# A helical minibinder against a Burkholderia bacteriophage protein

Target, a bacteriophage protein from Burkholderia: MRIWTLSEEAEHLAERFRGVPNRKEFATDNSIPGGDAMVYQHITAKRPIGREAAIAYAKAFGCGLEEISPRIALEVMAAAALVGNSKVVNDVAHESTSEKSQKLSPESRALITAIIDADNNGLGAEAFKVLRQTLRLFRGDDQQRLVRGGIEDADH

Starting minibinder, 76 residues: SNENMKRLLKLAEKYLPEEEIEKLRKIDKKYDKAYEEYLRKKPKPGSPEDKKARAEMQKIVLEFVIVILKYPMENQ

Modelled complex:
């Protein structure tokens, strides 16, 4: 298996939607971001499938995120790996406190340090753009579900 | 250990070319060594040794993640 091109992602999604009798109703019932208009753009390759939409499609079709987009599945799991490690390491070093850091979670501080180190070692702007975009997936309830799986496994 | 990193490696093995997988396996072993050393030394929480070990482990996870995230960007 390999990472799909964006056109291949669209073709696979279109195939799934061929089994859907009423696409507009499906998009509404499953709260697909951007509704049927966005589904049209995704299945015709006019717009790449976004992370929020991919999660909604996987939930709606009852399949793994990698069955919608291997690219997005890797991105989402990468964020979970970063968050999971920060949590484990921070629990061990709980004694350390700082007044200037009081408003930031320990996970945030550890990630900031790692990002600074990566920048010093030549990580390019495009990789940081992907990291920023990946973090947007972790807003709201969906973040809790994705991170919950990783945190529980990492803490055990 | 970082179970999400292990799950991520398994997922990557399905979709990335072997050259990238070999890089990831080396980084995964590097993480395992750092984690085992951390557990063996049991540095006092909050000490300079603890902070250095924690930063090293997180840097290794970021190195791993960067290999994966850069690949789709460079090959789409």
């Amino acid at each position: 298996m390999r990472i799909w091109t964006l056109s291949e992602e669209a073709e696979h999604l279109a195939e799934r939607f061929r089994g859907v009798p009423n696409r507009k109703e499906f998009a509404t019932d499953n709260s697909i971001p951007g509704g049927d208009a966005m589904v049209y753009q995704h299945i015709t390759a006019k717009r790449p499938i976004g992370r929020e939409a991919a999660i909604a499609y996987a939930k709606a079709f009852g399949c793994g995120l990698e069955e919608i987009s291997p690219r997005i599945a890797l991105e989402v799991m990468a964020a979970a790996a970063l968050v999971g490690n920060s949590k484990v390491v921070n629990d061990v070093a709980h004694e350390s406190t700082s007044e200037k850091s009081q408003k930031l979670s320990p996970e945030s501080r550890a990630l900031i340090t790692a990002i600074i180190d990566a920048d010093n070692n030549g990580l390019g702007a495009e990789a940081f753009k992907v990291l920023r975009q990946t973090l947007r997936l972790f807003r709201g309830d969906d973040q809790q579900r994705l991170v919950r799986g990783g945190i529980e496994d990492a803490d055990h | 250990s970082n179970e999400n990193m292990k799950r991520l490696l398994k997922l990557a093995e399905k979709y990335l070319p072997e050259e990238e997988i070999e890089k990831l396996r080396k980084i995964d072993k590097k993480y395992d060594k750092a984690y085992e050393e951390y557990l063996r030394k049991k540095p006092k929480p909050g000490s300079p040794e603890d902070k250095k070990a924690r930063a090293e482990m997180q840097k290794i996870v970021l190195e791993f993640v960067i290999v994966i995230l850069k690949y789709p960007m460079e090959n789409q």

The site centred on a largely nonpolar helical stretch of the target, comprising Leu74, Met77, Ala78, Ala81 and Leu82. The binder laid its first and third helices against this stretch. Binder helix 1 and the C-terminal tail also met the target's N-terminal segment, while helix 3 reached further target residues, including Ala114, Leu123 and Leu131.

All structures and effects described here came from computation, not from laboratory measurement. In each round, changes were made to the best design so far, called the current lead.

## The binder's tail

In round 1, Q76W improved predicted binding. The binder's terminal Gln76 had formed hydrogen bonds to the backbone of target Trp4 and Leu6. Tryptophan kept the bond to Trp4 and lay against target Ile3, Thr5, Leu6, Glu9, Pro48 and Arg71. Its broad ring probably buried surface that glutamine had left open. This variant became the current lead.

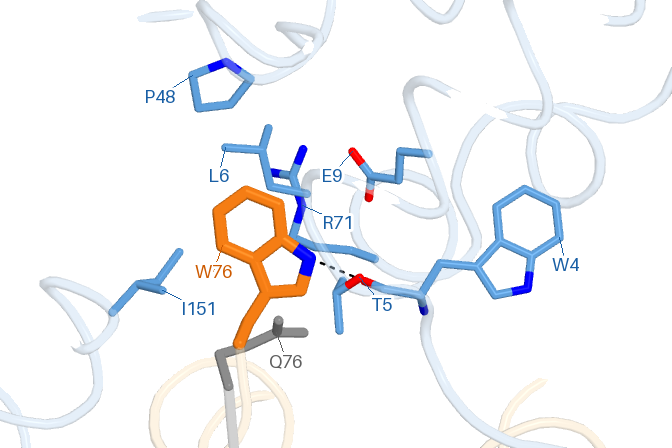
Q76W beside target Trp4, Leu6, Pro48 and Arg71, with the old side chain gray, the new one orange and target residues blue. The close-ups each come from a single predicted structure, whose polar contacts are dashed; the description keeps to bonds found in a majority of the models.

In round 2, W76N reduced predicted binding. Asparagine only grazed target Ile3, Trp4 and Thr5, and the backbone hydrogen bond disappeared. The short amide apparently offered neither the reach of glutamine nor the surface of tryptophan, so Trp76 stayed.

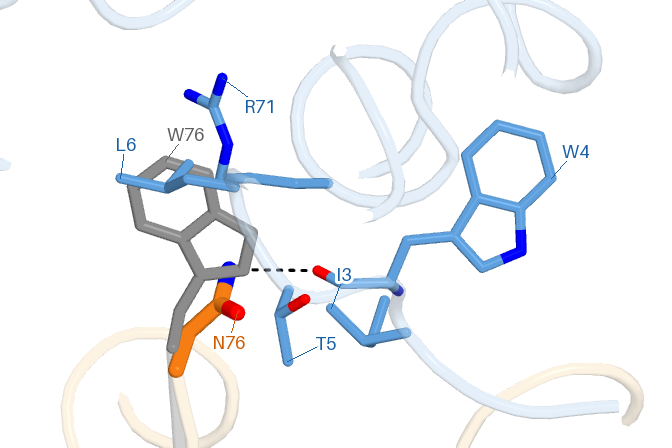
W76N near target Ile3, Trp4 and Thr5.

## Helix 3 and the central nonpolar stretch

Round 3, M5F/Y31Q/K59M, gave a far poorer predicted binder. In the lead, binder Met5 had brushed target Ala81, binder Tyr31 in helix 2 had hydrogen-bonded to target Asn85, and binder Lys59 had no steady partner. The variant could not be placed reliably on the target, and the damage could not be traced to any one change.

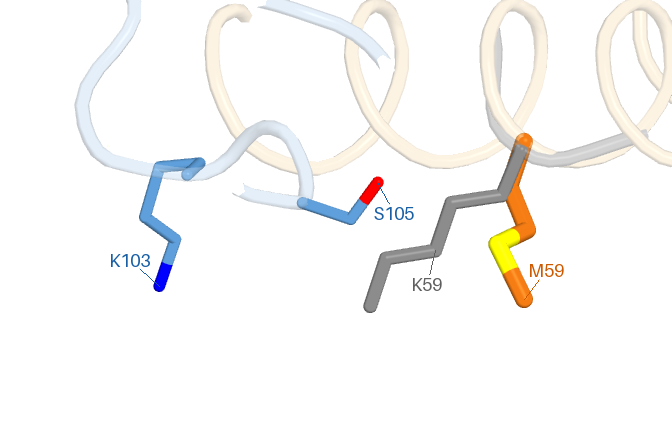
K59M, overlaid on the earlier pose, with target Lys103 and Ser105.

In round 4, V65M greatly reduced predicted binding. Binder Val65 had rested against target Ala78 and Leu82 in the middle of the site; with methionine, no dependable arrangement of the complex emerged. Closely packed helices leave little spare room, and the longer side chain may not have fitted where compact valine did.

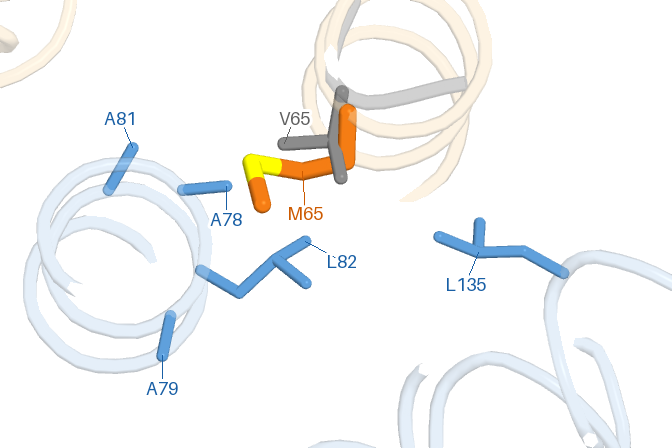
V65M, overlaid on the earlier pose, with target Ala78 and Leu82.

Round 5 introduced E36N/V61I/L62F and yielded a better predicted binder. Binder Ile61 kept valine's partners, target Ala81, Leu82 and Asn85. Binder Leu62 had touched target Leu82, whereas Phe62 also reached Leu111, Ala114, Ile115 and Ala118. Position 36, in helix 2, made no lasting contact in either form. Fuller nonpolar packing was a plausible explanation, although this round did not separate the changes. All three were carried forward.

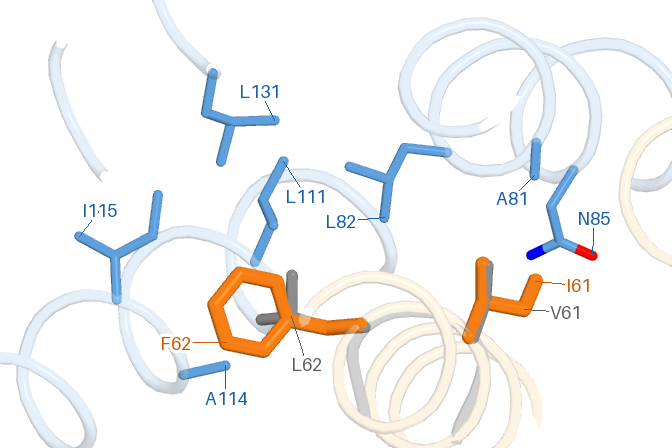
L62F and V61I among target Ala81, Leu82, Leu111, Ala114 and Ile115.

## The flanks of the central stretch

In round 6, N4S was predicted to impair binding severely. Asn4, early in binder helix 1, had hydrogen-bonded to the backbone of target Ala80 and touched Ala80 and Ala81. Serine retained only the Ala81 contact, and binder Asn2 also lost its bond to the Ala81 backbone. The shorter side chain probably could not span the gap that the amide had bridged.

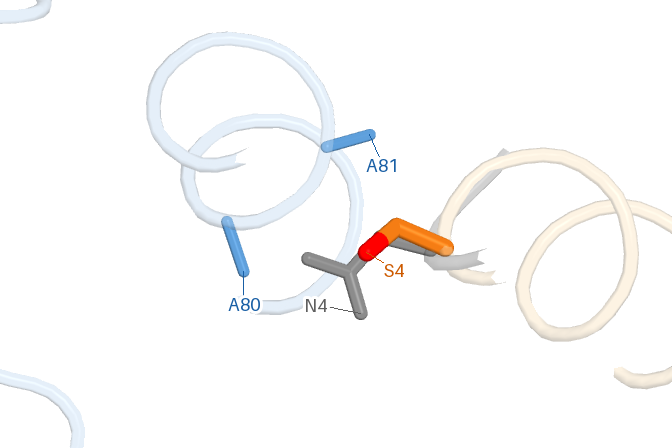
N4S beside target Ala80 and Ala81.

In round 7, the reversion F62L left predicted binding essentially unchanged. Leucine still met target Leu82, Ala114 and Ile115, though not Leu111 or Ala118. The ring thus seemed dispensable, suggesting that the gain in round 5 owed something to the other changes, perhaps the interfacial Ile61. The current lead kept Phe62.

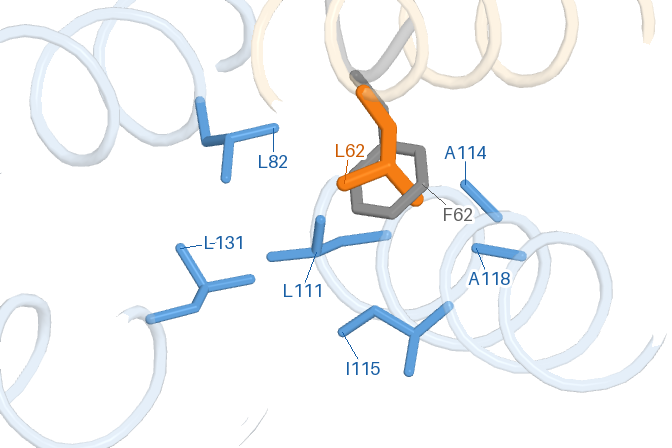
F62L among target Leu82, Leu111, Ala114, Ile115 and Ala118.

With Y15K/D50Y/K70W in round 8, predicted binding was sharply reduced. Binder Tyr15 had lain against target Arg2, Glu66 and Pro70, binder Asp50 had hydrogen-bonded to target His94, and binder Lys70 had touched target Leu123. No trustworthy model of the complex resulted. Each change altered both charge and shape at a contact, so any of them could have contributed.

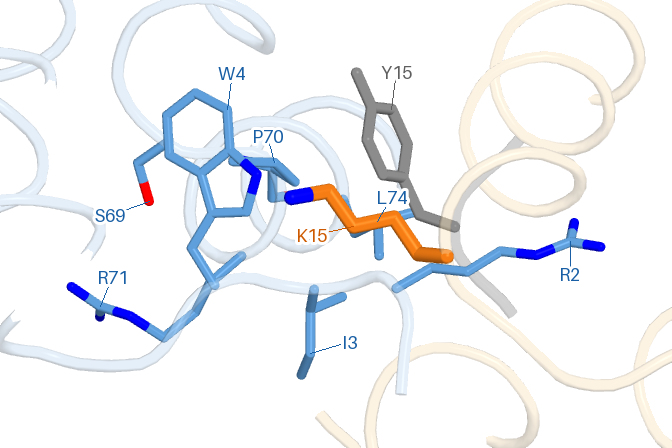
Y15K, overlaid on the earlier pose, with target Arg2, Ile3 and Pro70.

Round 9, N4M/M5Y/Y38F, produced a poorer predicted binder. Binder Met4 still touched target Ala80 and Ala81 but could not supply asparagine's hydrogen bond. Binder Tyr5 lost methionine's light contact with Ala81, and position 38 had no steady partner before or after. The binder shifted, and its Asn2 again lost its backbone bond. The parallel with N4S suggested a need for the amide, although N4M was not tested alone.

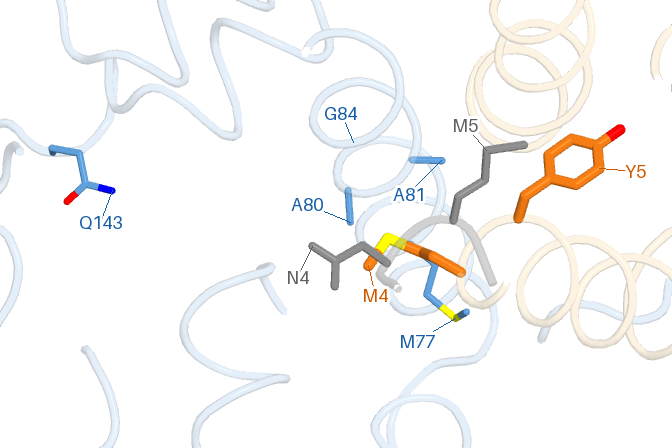
N4M and M5Y near target Met77, Ala80 and Ala81.

## Polar contacts of helix 3 and the end of helix 1

In round 10, D50P was predicted to impair binding. The hydrogen bond from binder Asp50 to target His94 vanished, and proline made no contact in its place. Proline also lacks the backbone amide hydrogen used in helical bonding, so it may have disturbed helix 3 as well.

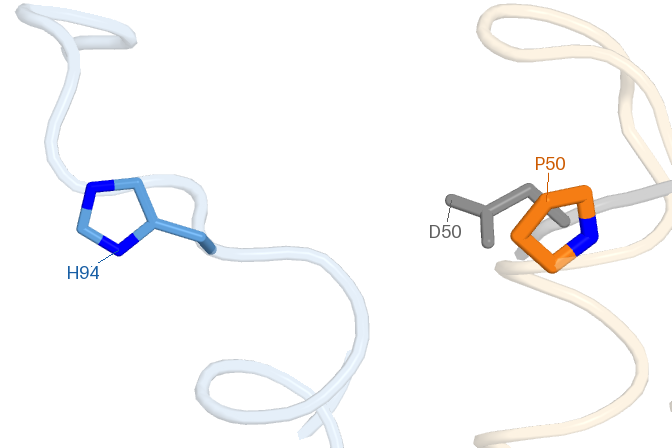
D50P beside target His94.

In round 11, Y15L reduced predicted binding. At the end of binder helix 1, tyrosine had contacted target Arg2, Glu66 and Pro70. Leucine kept Arg2 and Pro70 and added Met1 and Leu74, but lost Glu66. A flat ring with a polar tip may have suited this partly charged surface better than a branched hydrocarbon did.

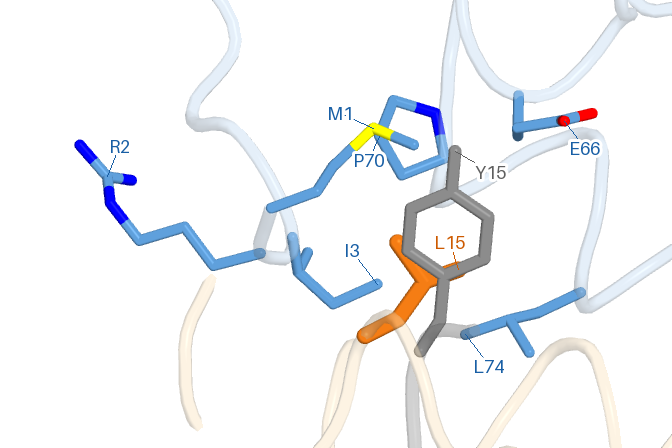
Y15L among target Met1, Arg2, Glu66, Pro70 and Leu74.

Q58E, in round 12, made a much poorer predicted binder. Gln58 in binder helix 3 had hydrogen-bonded to target Asn85 and the backbone of Leu82, while touching Glu107 and Ala110. Glutamate kept only the Ala110 contact. Though similar in size, a carboxylate cannot donate a hydrogen bond to a backbone carbonyl, and its charge may also have been repelled by target Glu107.

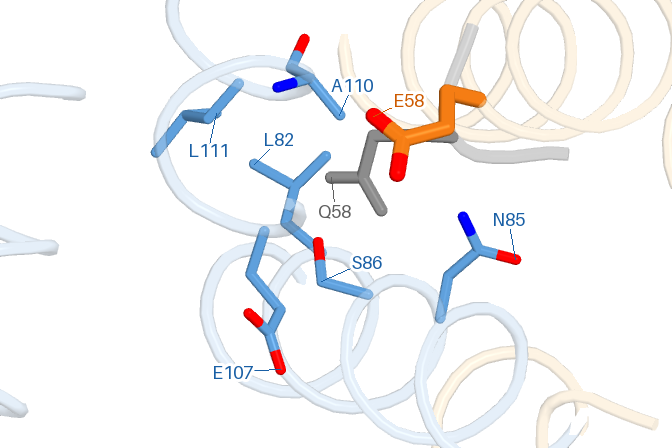
Q58E with target Leu82, Asn85, Glu107 and Ala110.

In round 13, E13D/Y15F/Y38F greatly reduced predicted binding. Binder Phe15 kept tyrosine's partners and added target Met1 and Ile3, while binder positions 13 and 38 stayed out of steady contact. The binder moved, however, and its Arg54 lost a salt bridge to target Glu107. The local contacts did not explain so large a loss; the missing hydroxyl groups or aspartate's weaker helix preference might have played a part.

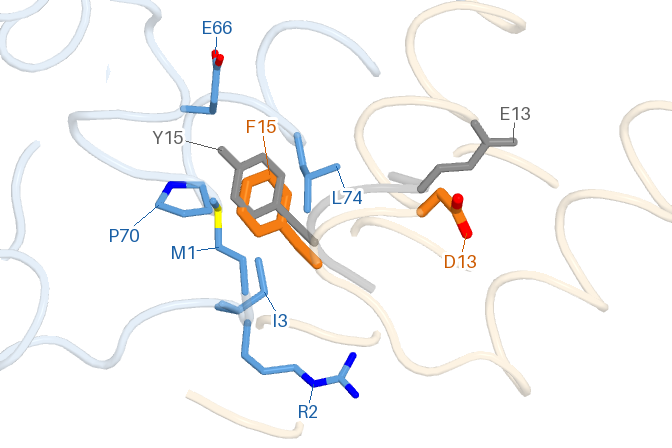
Y15F and E13D with target Met1, Arg2, Ile3, Glu66 and Pro70.

## Along helix 3 and its margins

In round 14, P72L improved predicted binding. Pro72, near the end of binder helix 3, had only skimmed target Ile3. Leucine settled against Ile3, Arg71, Leu74 and Glu75, linking the target's N-terminal segment with its central helix. It probably filled an underused space, and removing proline may also have steadied the binder's helix. The variant became the current lead.

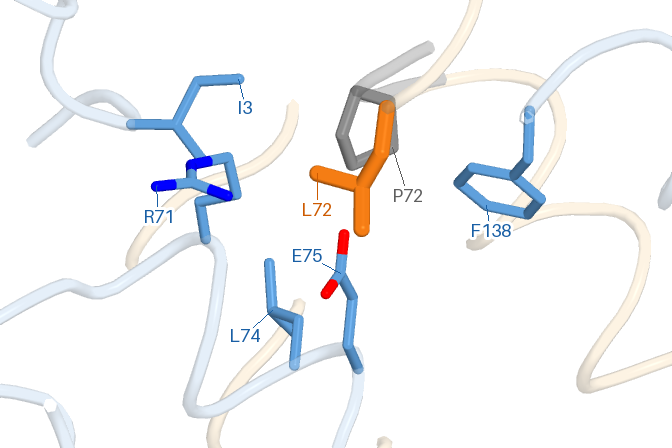
P72L among target Ile3, Arg71, Leu74 and Glu75.

After E22K/D50E/M73E in round 15, predicted binding was about the same. None of these binder positions held a steady target contact before or after, Asp50 having no bond to target His94 in this lead. That probably explained why altered charges were tolerated. The changes were not kept.

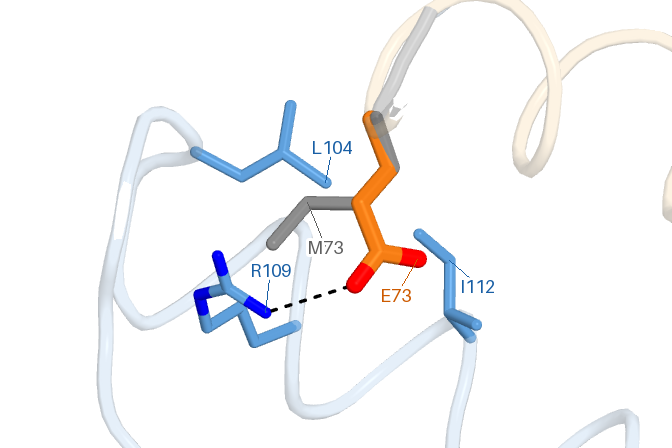
M73E with target Leu104, Arg109 and Ile112.

Round 16, Y15V/R54L/W76Y, gave a far poorer predicted binder. Binder Tyr15 had covered target Met1, Arg2 and Pro70, and binder Trp76 had held its broad patch and its bond to target Trp4; binder Arg54 by then had no stable partner. The variant found no convincing placement. Shrinking both aromatic residues may have loosened the hold on the target's N-terminal segment, but their separate effects were unresolved.

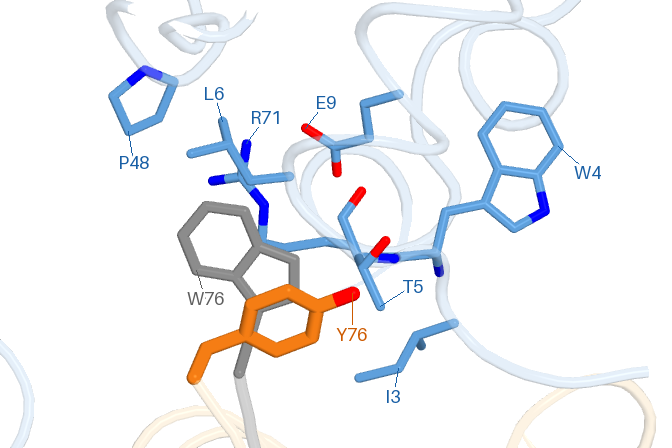
W76Y, overlaid on the earlier pose, with target Ile3, Trp4, Leu6, Pro48 and Arg71.

In round 17, E3K/K51R/R54H left predicted binding effectively unchanged. Binder position 3 in helix 1 and positions 51 and 54 in helix 3 lacked persistent target contacts in both designs. Although the binder shifted, these side chains appeared to matter little, and the current lead was retained.

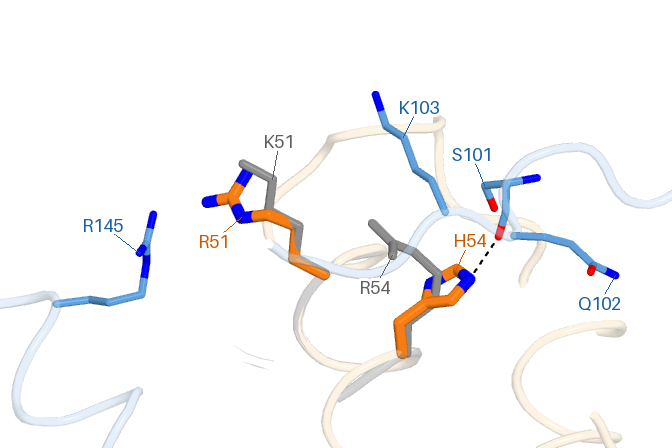
R54H and K51R with target Ser101, Gln102, Lys103 and Arg145.

In round 18, M5I/V65W/M73L was predicted to impair binding strongly. Binder Ile5, like methionine, only brushed target Ala81. Binder Trp65 added target Leu131 and Thr134 to valine's contacts, and binder Leu73 gained target Gln133 and Leu137. Yet the binder moved, its Asn4 lost the bond to target Ala80, and its Leu8 left target Leu74. Together with V65M, this suggested that bulk at position 65 pried the interface apart, though the accompanying changes could not be excluded.

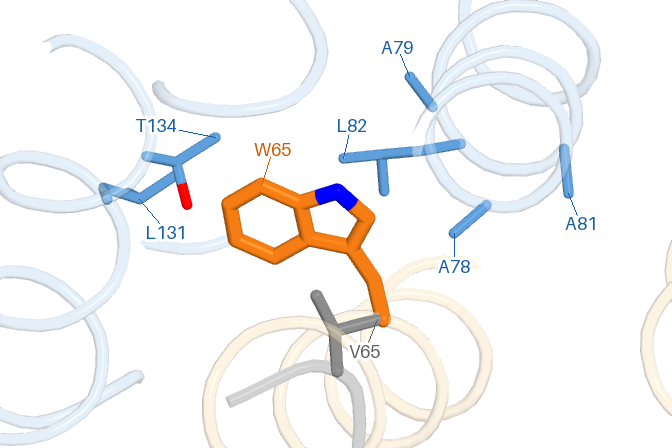
V65W among target Ala78, Leu82, Leu131 and Thr134.

In round 19, L69M made no appreciable difference to predicted binding. Leu69 in binder helix 3 had touched target Thr134; methionine met Glu75 and Val130 instead as the binder shifted. One nonpolar side chain apparently served as well as the other, and Leu69 was kept.

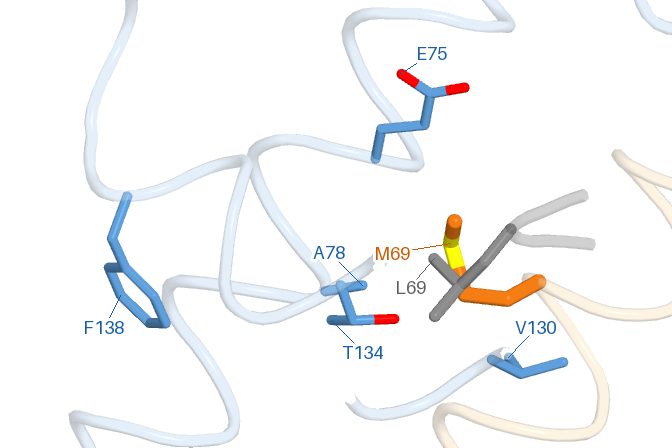
L69M among target Glu75, Val130 and Thr134.

## The interface as a whole

The best design was the lead from round 14. It carried E36N/V61I/L62F/P72L/Q76W and was a far better predicted binder than the starting design, with a confidently modelled interface.

Final sequence: SNENMKRLLKLAEKYLPEEEIEKLRKIDKKYDKAYNEYLRKKPKPGSPEDKKARAEMQKIIFEFVIVILKYLMENW

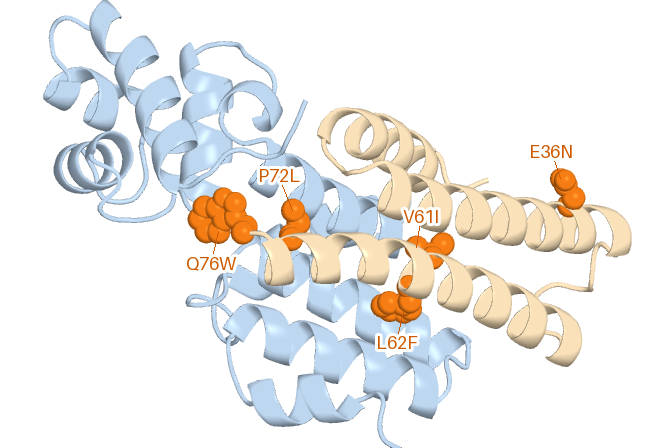
The final complex, with the target pale blue, the binder pale orange and side chains that differ from the start as orange spheres.

The predictions favored a nonpolar binder face over the target stretch from Leu74 to Leu82, built from binder Leu8, Leu11, Ile61, Val65 and Ile68. Compact valine was preferred at position 65, whereas position 62 accepted phenylalanine or leucine, and position 69 leucine or methionine. Around the target's N-terminal segment, they favored tyrosine at binder position 15, leucine at 72 and tryptophan at 76. At the other end of the central stretch, they favored the neutral amides of binder Asn4 and Gln58, hydrogen-bonded to the backbone of target Ala80 and Leu82.

Several positions outside the contact surface tolerated new charges without predicted benefit. The changes to avoid, on these predictions, were extra bulk at binder position 65, replacement of Tyr15 or Trp76 with smaller residues, proline at 50, and loss of the amides at 4 and 58.